# Reading an antibody interface on Gar1

The surface this antibody covers is a patch of strands and loops at and around the start of the target chain, where exposed hydrophobic side chains lie among lysines, arginines and a glutamate. The target is Gar1, an H/ACA RNA-protein complex protein from the Asgard group, and the binder is an Fv made of a heavy (VH) and a light (VL) variable domain.

Target sequence: MKKLGKVVVITNKGDLLVRTSKPIRLNSRIVNQELKTVGKAVDIIGPVSAPYIVVNTRQAEATAKKDETLYLFRSEPRQKTSRGKKAISSKKKRTKK

Starting design: VH: DVQLKQSGPGLVQPSQSLSITCTVSGFSLTSYLMHWVRQSPGKGLEWLGVITLKGTTYYNAAFISRLTISKDNSKSQVFFKMNSLQANDTGIYYCGRHDLDDGDWYWGQGTSVTVSS VL: DIQMTQTTSSLSASLGDRVTISCRASQDIEDFLNWYQQKPDGTVKLLIYYADNLASGVPSRFSGSGSGTDYSLTISNLEQEDIATYFCQQDYALPLTFGGGTKLEIK

Computed backbone of the complex, before any changes:
Amino acid sequence: MKKLGKVVVITNKGDLLVRTSKPIRLNSRIVNQELKTVGKAVDIIGPVSAPYIVVNTRQAEATAKKDETLYLFRSEPRQKTSRGKKAISSKKKRTKK
Amino acid sequence: DVQLKQSGPGLVQPSQSLSITCTVSGFSLTSYLMHWVRQSPGKGLEWLGVITLKGTTYYNAAFISRLTISKDNSKSQVFFKMNSLQANDTGIYYCGRHDLDDGDWYWGQGTSVTVSS
Amino acid sequence: DIQMTQTTSSLSASLGDRVTISCRASQDIEDFLNWYQQKPDGTVKLLIYYADNLASGVPSRFSGSGSGTDYSLTISNLEQEDIATYFCQQDYALPLTFGGGTKLEIK
């Protein structure tokens, strides 16, 4: 479980823009402090030095607010990551920073 | 200073209940997750469950039918209750503070629990 | 559940040595891997979080590495106070799960 950052913008479509200093893997599950899903990371936008993570909220269990701190976590006890195979090439630490 | 003080040891008869209180100081229970973990000779470390800042609980599926975690923020206390103990529940039970923002964990001193035959 | 495996159950080393403790996950855990130190008196302390981040107040002689399913803890310049059991733990998914531990002894 890892801190992502604060919600800076909620778009008209209900997506969240989260400023983070940490690169993340796309499709990462995003949770609040109650470990409830608020969305999924679907894009990275903005300056290379200060990117924003775009969080899609269509499958959210809870609503996020501006300035709320969000986290990376897979909090479903009985659900494995269902990709079946290791996706080593899909994860690079440089994109997390 | 951050401290997590657990209630005393338990000698528990089979099929009885275990109750542990984790009393914390140096921080607020409204700011941190509180986990419970046990350590046994045959099974090593096992995560039992967590209570969140607002009191949402998540349990290990193997224990969910007999485990209750609760807290009283005003008393700085987290409560652990596990029913129907058997000999294989013998071990050391820990409460742990988890800071989501910096990833820090602080552990209590442990509570030694023996389930007598 | 995600199984965490530490194949080495104990290590012996001398003061000043460099030691490496390995941990393997049963699936890709995306660097959601922590390392803990358990002293002989039972006290537990976080050393490393998110695979390679040093926890607050932990000496820089401790370092973490790895990715995917394979992770390592390295202790440089081994000191007497480093006598302990070291556990890896994944926080990728609930339930949180731990490795079996690696006991470090000084010769």

Binder residues are marked VH or VL, and all others belong to Gar1. Numbering runs sequentially along each chain, without an antibody numbering scheme. At the outset, CDR-H2 covers the loop from Gln33 to Leu35, CDR-H3 meets Met1, Lys3 and Tyr71, and VL covers Met1, Lys2, Arg25 and the strand from Leu72 to Arg74.

All structures here are predicted, and every change in binding is a computational model's judgment of them, not a measurement. Each step is compared with the working design, meaning the best one so far.

## Step 1

Q: VL Tyr92, in CDR-L3, lies against Arg74 and hydrogen-bonds to it through both backbone and side chain. What does VL Tyr92 to Glu do?

A: The modelled interaction gets stronger, and the mutation is kept. The glutamate retains the backbone bond and forms a salt bridge with Arg74, which VL Glu30 gives up. The pose shifts, bringing VL Ala93 and the VL Leu94 backbone to Arg74 too. Charge pairing, a better-seated loop or both may explain the gain.

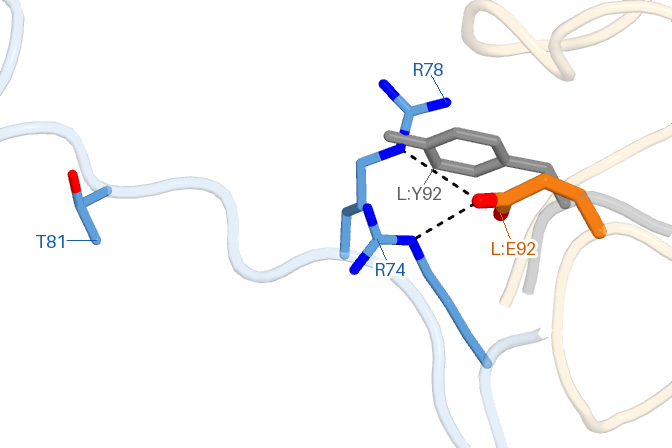
VL Tyr92 to Glu, with the old side chain gray, the new one orange, and Gar1 Arg74, Arg78 and Thr81 blue. In every panel, a dashed line is a polar contact in that particular model; the discussion ignores those that don't recur across predictions.

## Step 2

Q: VH Thr56 in CDR-H2 hydrogen-bonds to Glu34, and VL Glu30 in CDR-L1 rests on Arg25. What follows from VH Thr56 to Asn with VL Glu30 to Met?

A: The predicted effect is negative, so neither is kept. Both new residues preserve the old contacts, but the binder shifts and CDR-L3 loses contacts with Arg74 and Ser75. The cost may be indirect and cannot be assigned to either mutation.

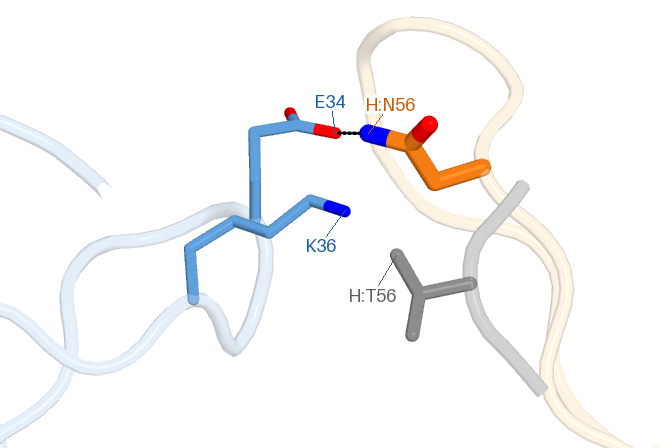
VH Thr56 to Asn, with Gar1 Glu34 and Lys36.

## Step 3

Q: VH Asp101 in CDR-H3 hydrogen-bonds to Tyr71, while VL Asp28 in CDR-L1 forms a salt bridge with Arg25. How do VH Asp101 to Glu and VL Asp28 to Ser fare?

A: The modelled interaction gets much weaker, and the pair is dropped. The binder cannot be placed reliably, so its new contacts are unknown. The longer glutamate may overshoot Tyr71, and serine lacks the charge to pair with Arg25; either could matter.

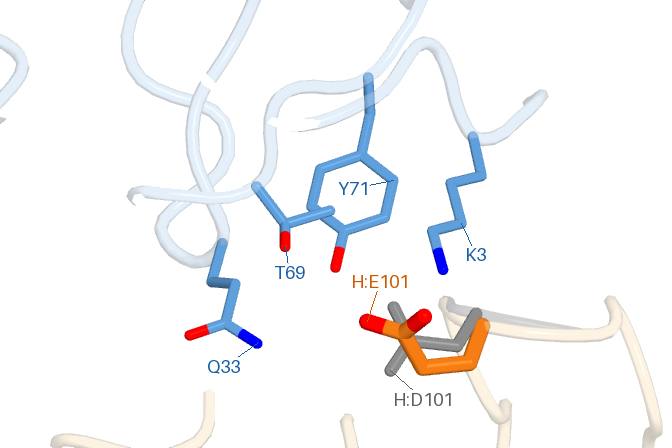
VH Asp101 to Glu, overlaid on the earlier design's pose, with Gar1 Lys3, Gln33, Thr69 and Tyr71.

## Step 4

Q: VL Asp91 in CDR-L3 sits against Met1 and binds its backbone through both main chain and side chain. What happens with VL Asp91 to Pro?

A: The predicted effect is negative, and the aspartate stays. Proline keeps only the backbone bond to Met1, and in the shifted pose VL Leu94 loses contacts with Arg74 and Ser75. A rigid ring with no polar group probably suits the target's amino terminus less well than a carboxylate.

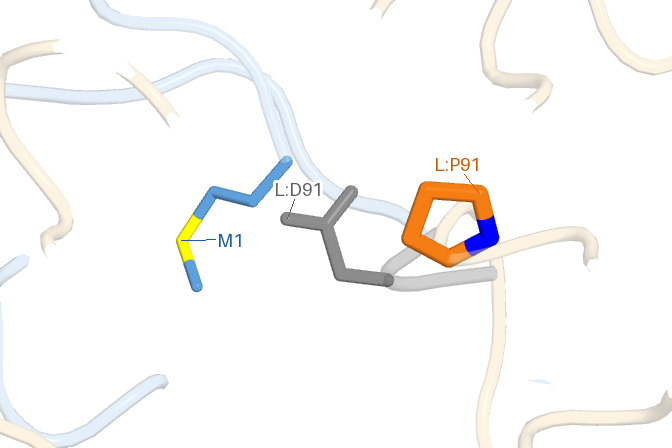
VL Asp91 to Pro, with Gar1 Met1.

## Step 5

Q: In CDR-H2, VH Thr52 hydrogen-bonds to Glu34, and VH Tyr58 to the backbone of Glu34 and Leu35. VL Ala93 in CDR-L3 touches Arg74 and Pro77. What comes of VH Thr52 to His, VH Tyr58 to Lys and VL Ala93 to Phe?

A: Their predicted effect is strongly negative, and all are discarded. No trustworthy pose emerges. Enlarging two small interface residues while removing the tyrosine plausibly spoils the fit, though the contributions cannot be separated.

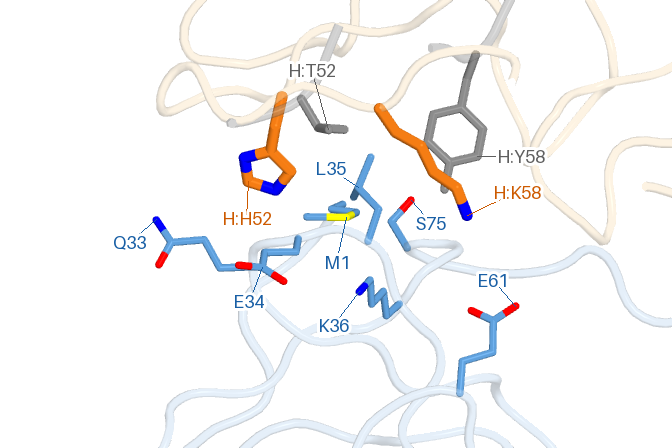
VH Thr52 to His and VH Tyr58 to Lys, with Gar1 Met1, Gln33, Glu34, Leu35 and Lys36.

## Step 6

Q: VH Tyr58 leans on Leu35 as well as bonding to that loop's backbone. What does VH Tyr58 to Leu do alone?

A: It makes the modelled interaction weaker and is not kept. Leucine touches Leu35 and Ile88, but the hydrogen bonds vanish, and the shifted CDR-L3 loses contacts with Arg74. Hydrophobic contact alone seems a poor substitute for a ring that also carries a hydroxyl to the target backbone.

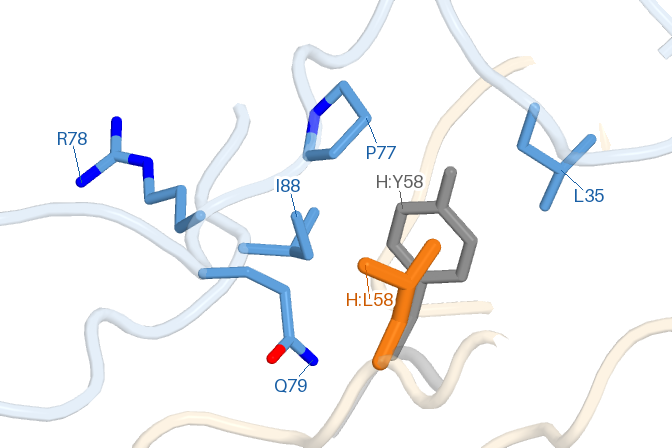
VH Tyr58 to Leu, with the old binder overlaid on the new pose beside Gar1 Leu35, Pro77, Arg78, Gln79 and Ile88.

## Step 7

Q: VH Trp105 in CDR-H3 has no consistent target contact, while VL Phe32 in CDR-L1 touches Met1, Lys2 and Leu72. What results from VH Trp105 to Arg with VL Phe32 to Ile?

A: The modelled interaction gets stronger, and both join the working design. VL Ile32 touches only Lys2, and VH Arg105 finds no steady partner. As the pose shifts, VH Tyr58 reaches Pro77 and Gln79, and VH Tyr59 pairs backbones with Arg78, while CDR-L3 gives up some bonding to Met1 and Arg74. The smaller VL residue may let the binder settle differently, but this step cannot apportion credit.

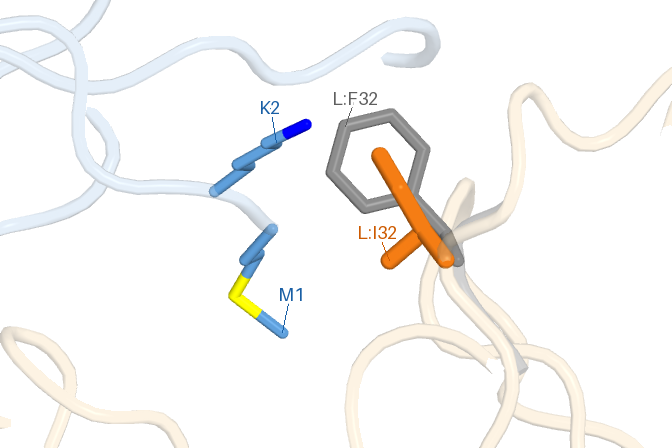
VL Phe32 to Ile, with the old binder overlaid on the new pose beside Gar1 Met1 and Lys2.

## Step 8

Q: VH Asp101 touches Lys3 and hydrogen-bonds to Tyr71. VL Leu94 in CDR-L3 lies against Phe73 and Pro77, its backbone bonded to Ser75. What about VH Asp101 to Tyr with VL Leu94 to Asp?

A: The predicted effect is strongly negative, leaving the working design unchanged. The complex is too uncertain to read contacts from. A bulky ring replacing an acid near Lys3 and a charge placed against Phe73 are both plausible causes.

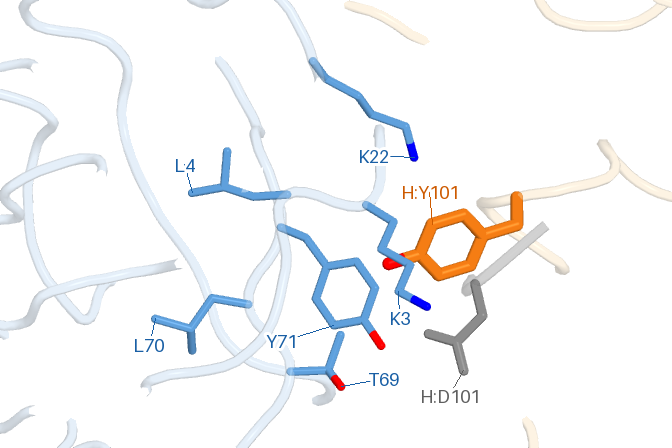
VH Asp101 to Tyr, overlaid on the earlier design's pose, with Gar1 residues including Lys3, Lys22 and Tyr71.

## Step 9

Q: VH Thr52 bonds to Glu34, VL Leu94 contacts Phe73, Ser75 and Pro77, and VL Leu96 in CDR-L3 grazes Met1. How do VH Thr52 to Ser, VL Leu94 to Met and VL Leu96 to Ile fare?

A: Conservative as they look, they leave the modelled interaction much weaker and are dropped. VH Ser52 keeps its Glu34 contacts, but VL Met94 holds only Phe73, and VL Ile96 has no lasting contact. Poorer CDR-L3 packing may contribute, although the contacts hardly explain so large a loss.

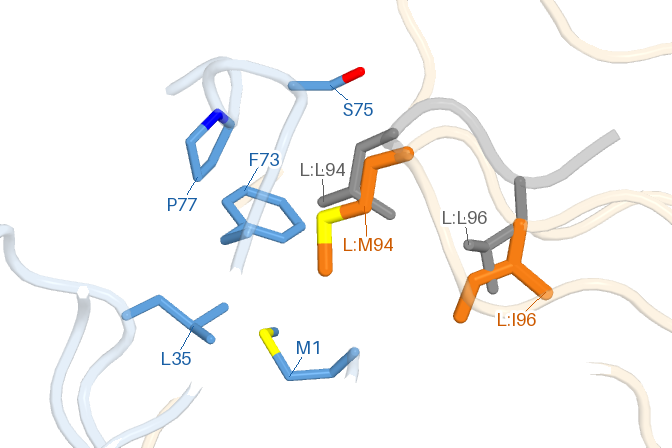
VL Leu94 to Met and VL Leu96 to Ile, with Gar1 Met1, Leu35, Phe73, Ser75 and Pro77.

## Step 10

Q: VL Tyr50 in CDR-L2 rests on Lys2, and VL Leu94 still meets Phe73, Ser75 and Pro77. What do VL Tyr50 to Phe and VL Leu94 to Ile change?

A: The predicted effect is about neutral, and neither is adopted. VL Phe50 keeps Lys2 and VL Ile94 keeps Phe73. A shift trades VH contacts with Pro77, Arg78 and Gln79 for binder contacts with Met1, Leu35 and Arg74, so gains and losses may cancel.

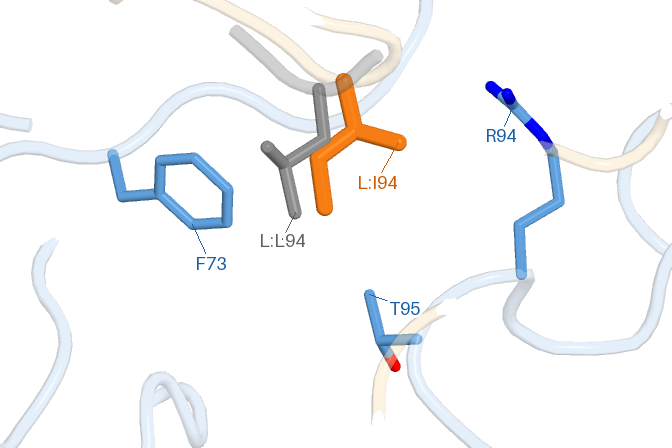
VL Leu94 to Ile, with the old binder overlaid on the new pose beside Gar1 Phe73, Arg94 and Thr95.

## Step 11

Q: VH Tyr59 in CDR-H2 pairs backbones with Arg78 and touches Lys80. VL Glu92 holds Arg74 by salt bridge and backbone bond. What follows from VH Tyr59 to Asn with VL Glu92 to Ile?

A: The predicted effect is positive, and both are carried forward. VH Asn59 only brushes Arg78. VL Ile92 keeps the backbone bond and lies against Leu72 and Arg74, while VL Gln27 gains a hydrogen bond to Arg74 and VL Tyr50 to the Lys3 backbone. The salt bridge thus appears dispensable, perhaps offset by nonpolar packing, though either mutation could drive the gain.

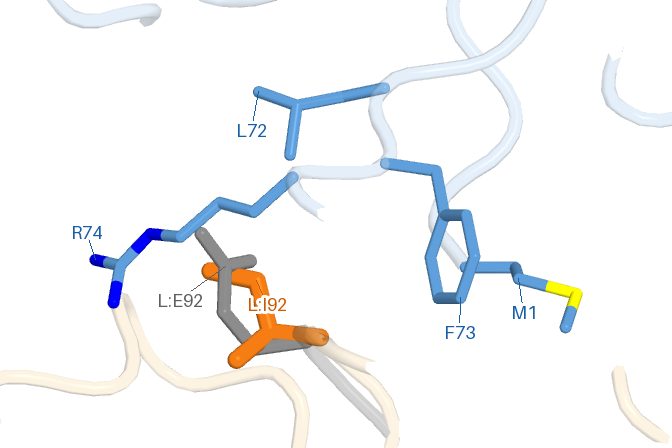
VL Glu92 to Ile, with the old binder overlaid on the new pose beside Gar1 Met1, Leu72, Phe73 and Arg74.

## Step 12

Q: VH Thr52 touches and hydrogen-bonds to Glu34, and VL Leu94 now contacts Phe73 and Ser75. What happens with VH Thr52 to Ala and VL Leu94 to Ile?

A: The modelled interaction is essentially unchanged, so the working design stands. VL Ile94 reproduces the leucine's contacts. VH Ala52 still touches Glu34 without bonding to it, and a new bond from the VH Thr56 backbone to Glu34 may compensate.

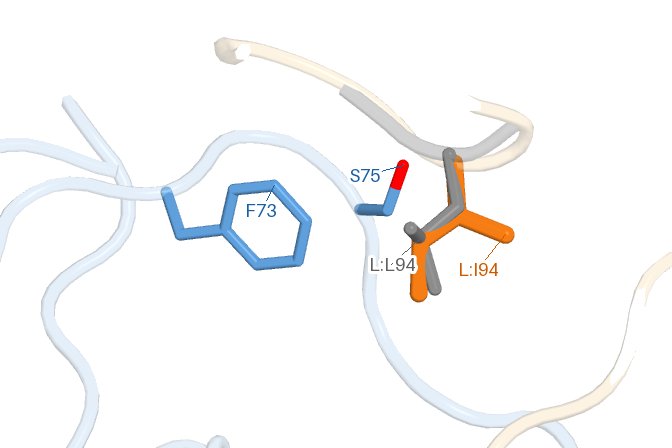
VL Leu94 to Ile, with Gar1 Phe73 and Ser75.

## Step 13

Q: VH Leu53 in CDR-H2 skims Gln33 and Glu34. VL Glu30 lies along Arg25 and forms salt bridges with it and Arg74. How do VH Leu53 to Arg and VL Glu30 to Asp fare?

A: The modelled interaction gets weaker, and both are set aside. VH Arg53 hydrogen-bonds to Gln33, and VL Asp30 keeps the salt bridges but loses the packing. VL Ile32 also leaves Met1, and VL Tyr50 releases Lys3. These losses may outweigh the new bond.

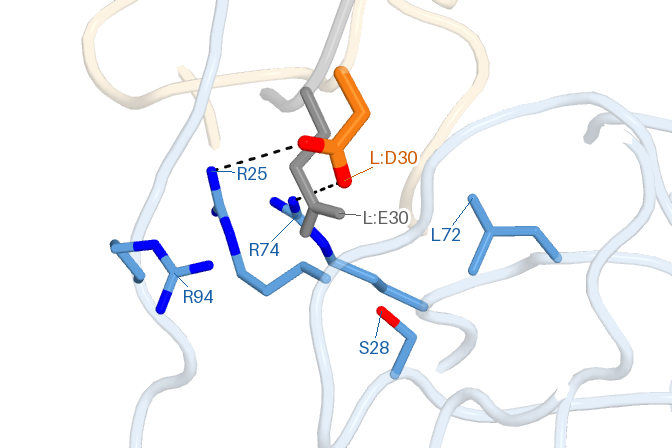
VL Glu30 to Asp, with Gar1 Arg25, Ser28, Leu72, Arg74 and Arg94.

## Step 14

Q: VH Asn59 brushes Arg78, VL Ile32 touches Met1 and Lys2, and VL Leu94 meets Phe73 and Ser75. What results from VH Asn59 to Leu, VL Ile32 to Phe and VL Leu94 to Glu?

A: The predicted effect is strongly negative, and none is kept. VH Leu59 remains marginal, VL Phe32 adds Leu72, and VL Glu94 keeps Phe73 while trading Ser75 for the Arg78 backbone. The shifted pose breaks hydrogen bonds elsewhere to Glu34, Tyr71 and Arg74, which suggests a disturbance across the interface.

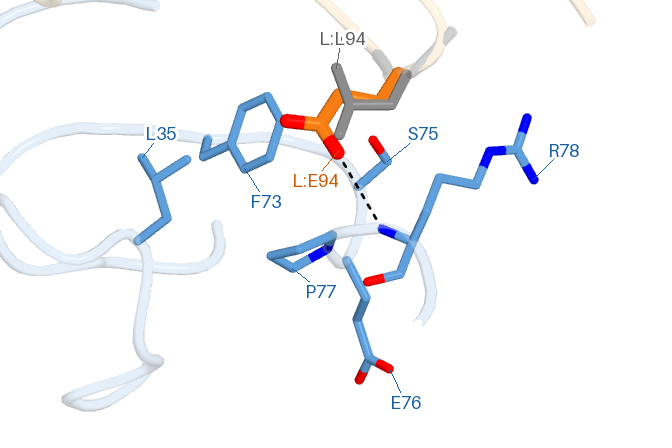
VL Leu94 to Glu, with the old binder overlaid on the new pose beside Gar1 residues including Phe73, Ser75 and Arg78.

## Step 15

Q: With VL Ile32 against Met1 and Lys2, what does VL Ile32 to Phe do by itself?

A: The modelled interaction gets much weaker, so isoleucine stays. The ring keeps those contacts and reaches Leu72, but the pose shifts, VL Ile92 loses Leu72, and VL Tyr50 loses its bond to Lys3. Phenylalanine probably crowds its neighbors. This isolates a preference for isoleucine that may also underlie steps 7 and 14.

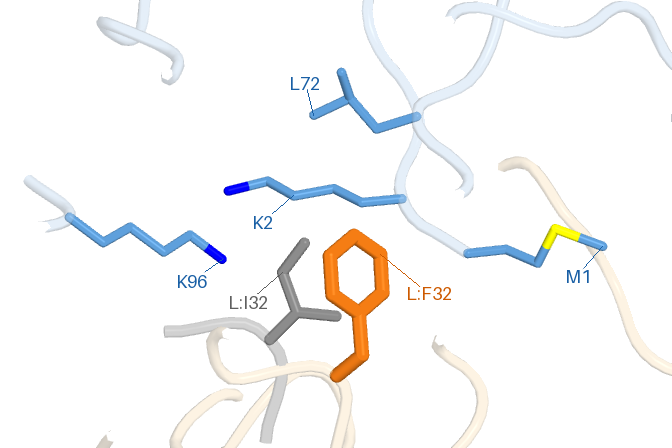
VL Ile32 to Phe, with Gar1 Met1, Lys2, Leu72 and Lys96.

## Step 16

Q: VH His35 in CDR-H1 has no regular target partner, and VL Leu94 contacts Phe73 and Ser75. What comes of VH His35 to Phe with VL Leu94 to Arg?

A: The pair has a negative predicted effect and is dropped. VL Arg94 keeps Phe73 and exchanges Ser75 for a salt bridge with Glu76, while VH Phe35 makes no steady contact. Arginine may fit less well than leucine, or phenylalanine may disturb the antibody's own packing.

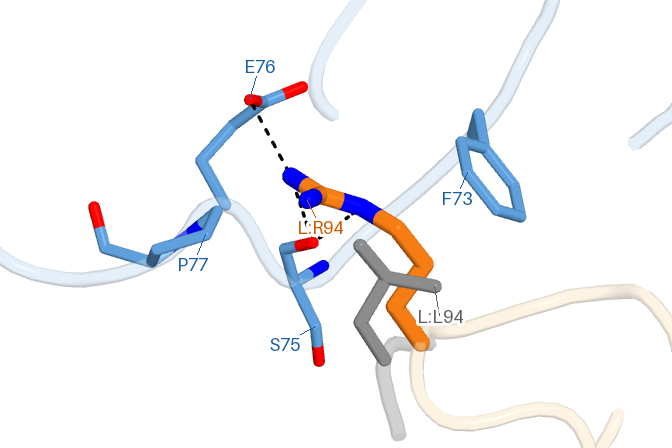
VL Leu94 to Arg, with Gar1 Phe73, Ser75, Glu76 and Pro77.

## Step 17

Q: VH Thr52 bonds to Glu34, whereas VL Asp52 in CDR-L2 makes no persistent target contact. What do VH Thr52 to His and VL Asp52 to Trp do?

A: They make the modelled interaction much weaker and are discarded. No dependable pose is found, as in step 5, which shares the histidine. Crowding beside Glu34 is a reasonable suspicion, but neither step tests it alone.

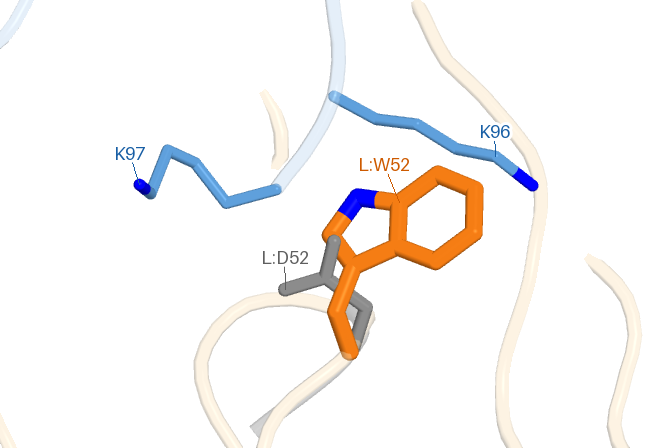
VL Asp52 to Trp, overlaid on the earlier design's pose, with Gar1 Lys96 and Lys97.

## Step 18

Q: VH Asn59 grazes Arg78, VL Glu30 pairs with Arg25 and Arg74, and VL Ile92 contacts Leu72 and Arg74. What follows from VH Asn59 to Thr, VL Glu30 to Ala and VL Ile92 to Leu?

A: The predicted effect is positive, and all three are kept. VH Thr59 hydrogen-bonds to Gln79, VL Ala30 still touches Arg25, and VL Leu92 retains just the backbone bond to Arg74. In the shifted pose, VH Asp101 forms a salt bridge with Lys3 and VH Tyr58 bonds to the Leu35 backbone. Better VH contacts may outweigh the lost VL salt bridges, with no single mutation clearly responsible.

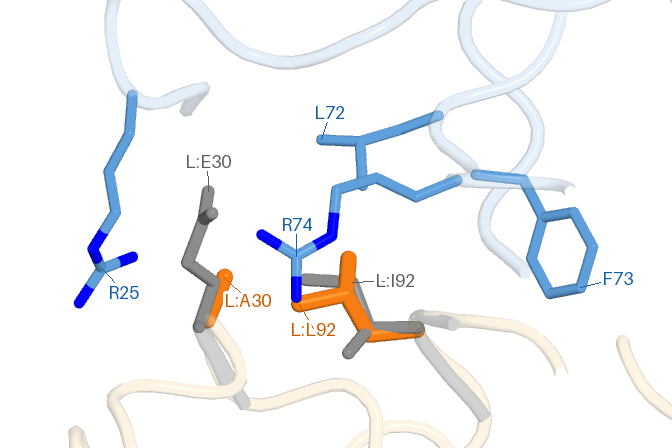
VL Ile92 to Leu and VL Glu30 to Ala, with the old binder overlaid on the new pose beside Gar1 Arg25, Leu72, Phe73 and Arg74.

## The resulting design

The best design is the one from step 18: VH: DVQLKQSGPGLVQPSQSLSITCTVSGFSLTSYLMHWVRQSPGKGLEWLGVITLKGTTYTNAAFISRLTISKDNSKSQVFFKMNSLQANDTGIYYCGRHDLDDGDRYWGQGTSVTVSS VL: DIQMTQTTSSLSASLGDRVTISCRASQDIADILNWYQQKPDGTVKLLIYYADNLASGVPSRFSGSGSGTDYSLTISNLEQEDIATYFCQQDLALPLTFGGGTKLEIK

Its modelled interaction is much stronger than the starting design's, and its interface is predicted with confidence. The net mutations are VH Tyr59 to Thr, VH Trp105 to Arg, VL Glu30 to Ala, VL Phe32 to Ile and VL Tyr92 to Leu.

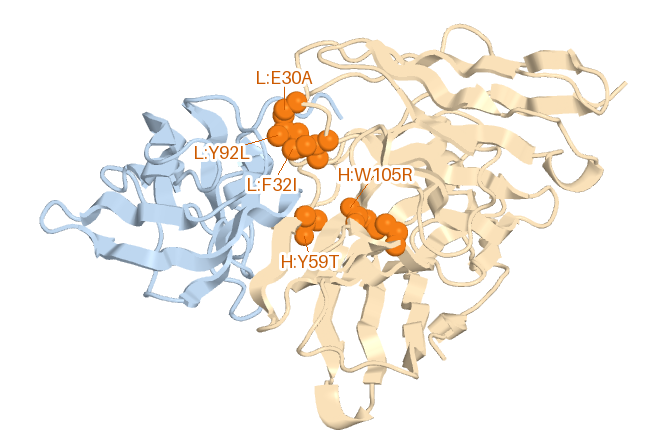
The whole final complex, with Gar1 pale blue, the binder pale orange and side chains that differ from the start as orange spheres.

## What Gar1 wants from a binder

The clearest preferences come from single mutations. Around Met1, the predictions favor branched, aliphatic VL Ile32 over phenylalanine, and hydrogen-bonding VL Asp91 over proline. At Glu34 and Leu35 they favor VH Tyr58, with its ring and hydroxyl, over leucine.

Combined mutations give more tentative guidance. Along the strand from Leu72 to Ser75, the predictions favor leucine or isoleucine at VL positions 92 and 94, and the backbone bond from VL position 92 to Arg74 survives every substitution there. They also favor threonine or alanine at VH position 52, and keeping the short acids VH Asp101, by Lys3 and Tyr71, and VL Asp28, by Arg25.

The predictions argue against bulky rings at VL position 32 and VH positions 52 and 101, and against charge at VL position 94. Although this surface is rich in basic residues, the best modelled design does without acids at VL positions 30 and 92, so overall fit appears to count for more than pairing every charge.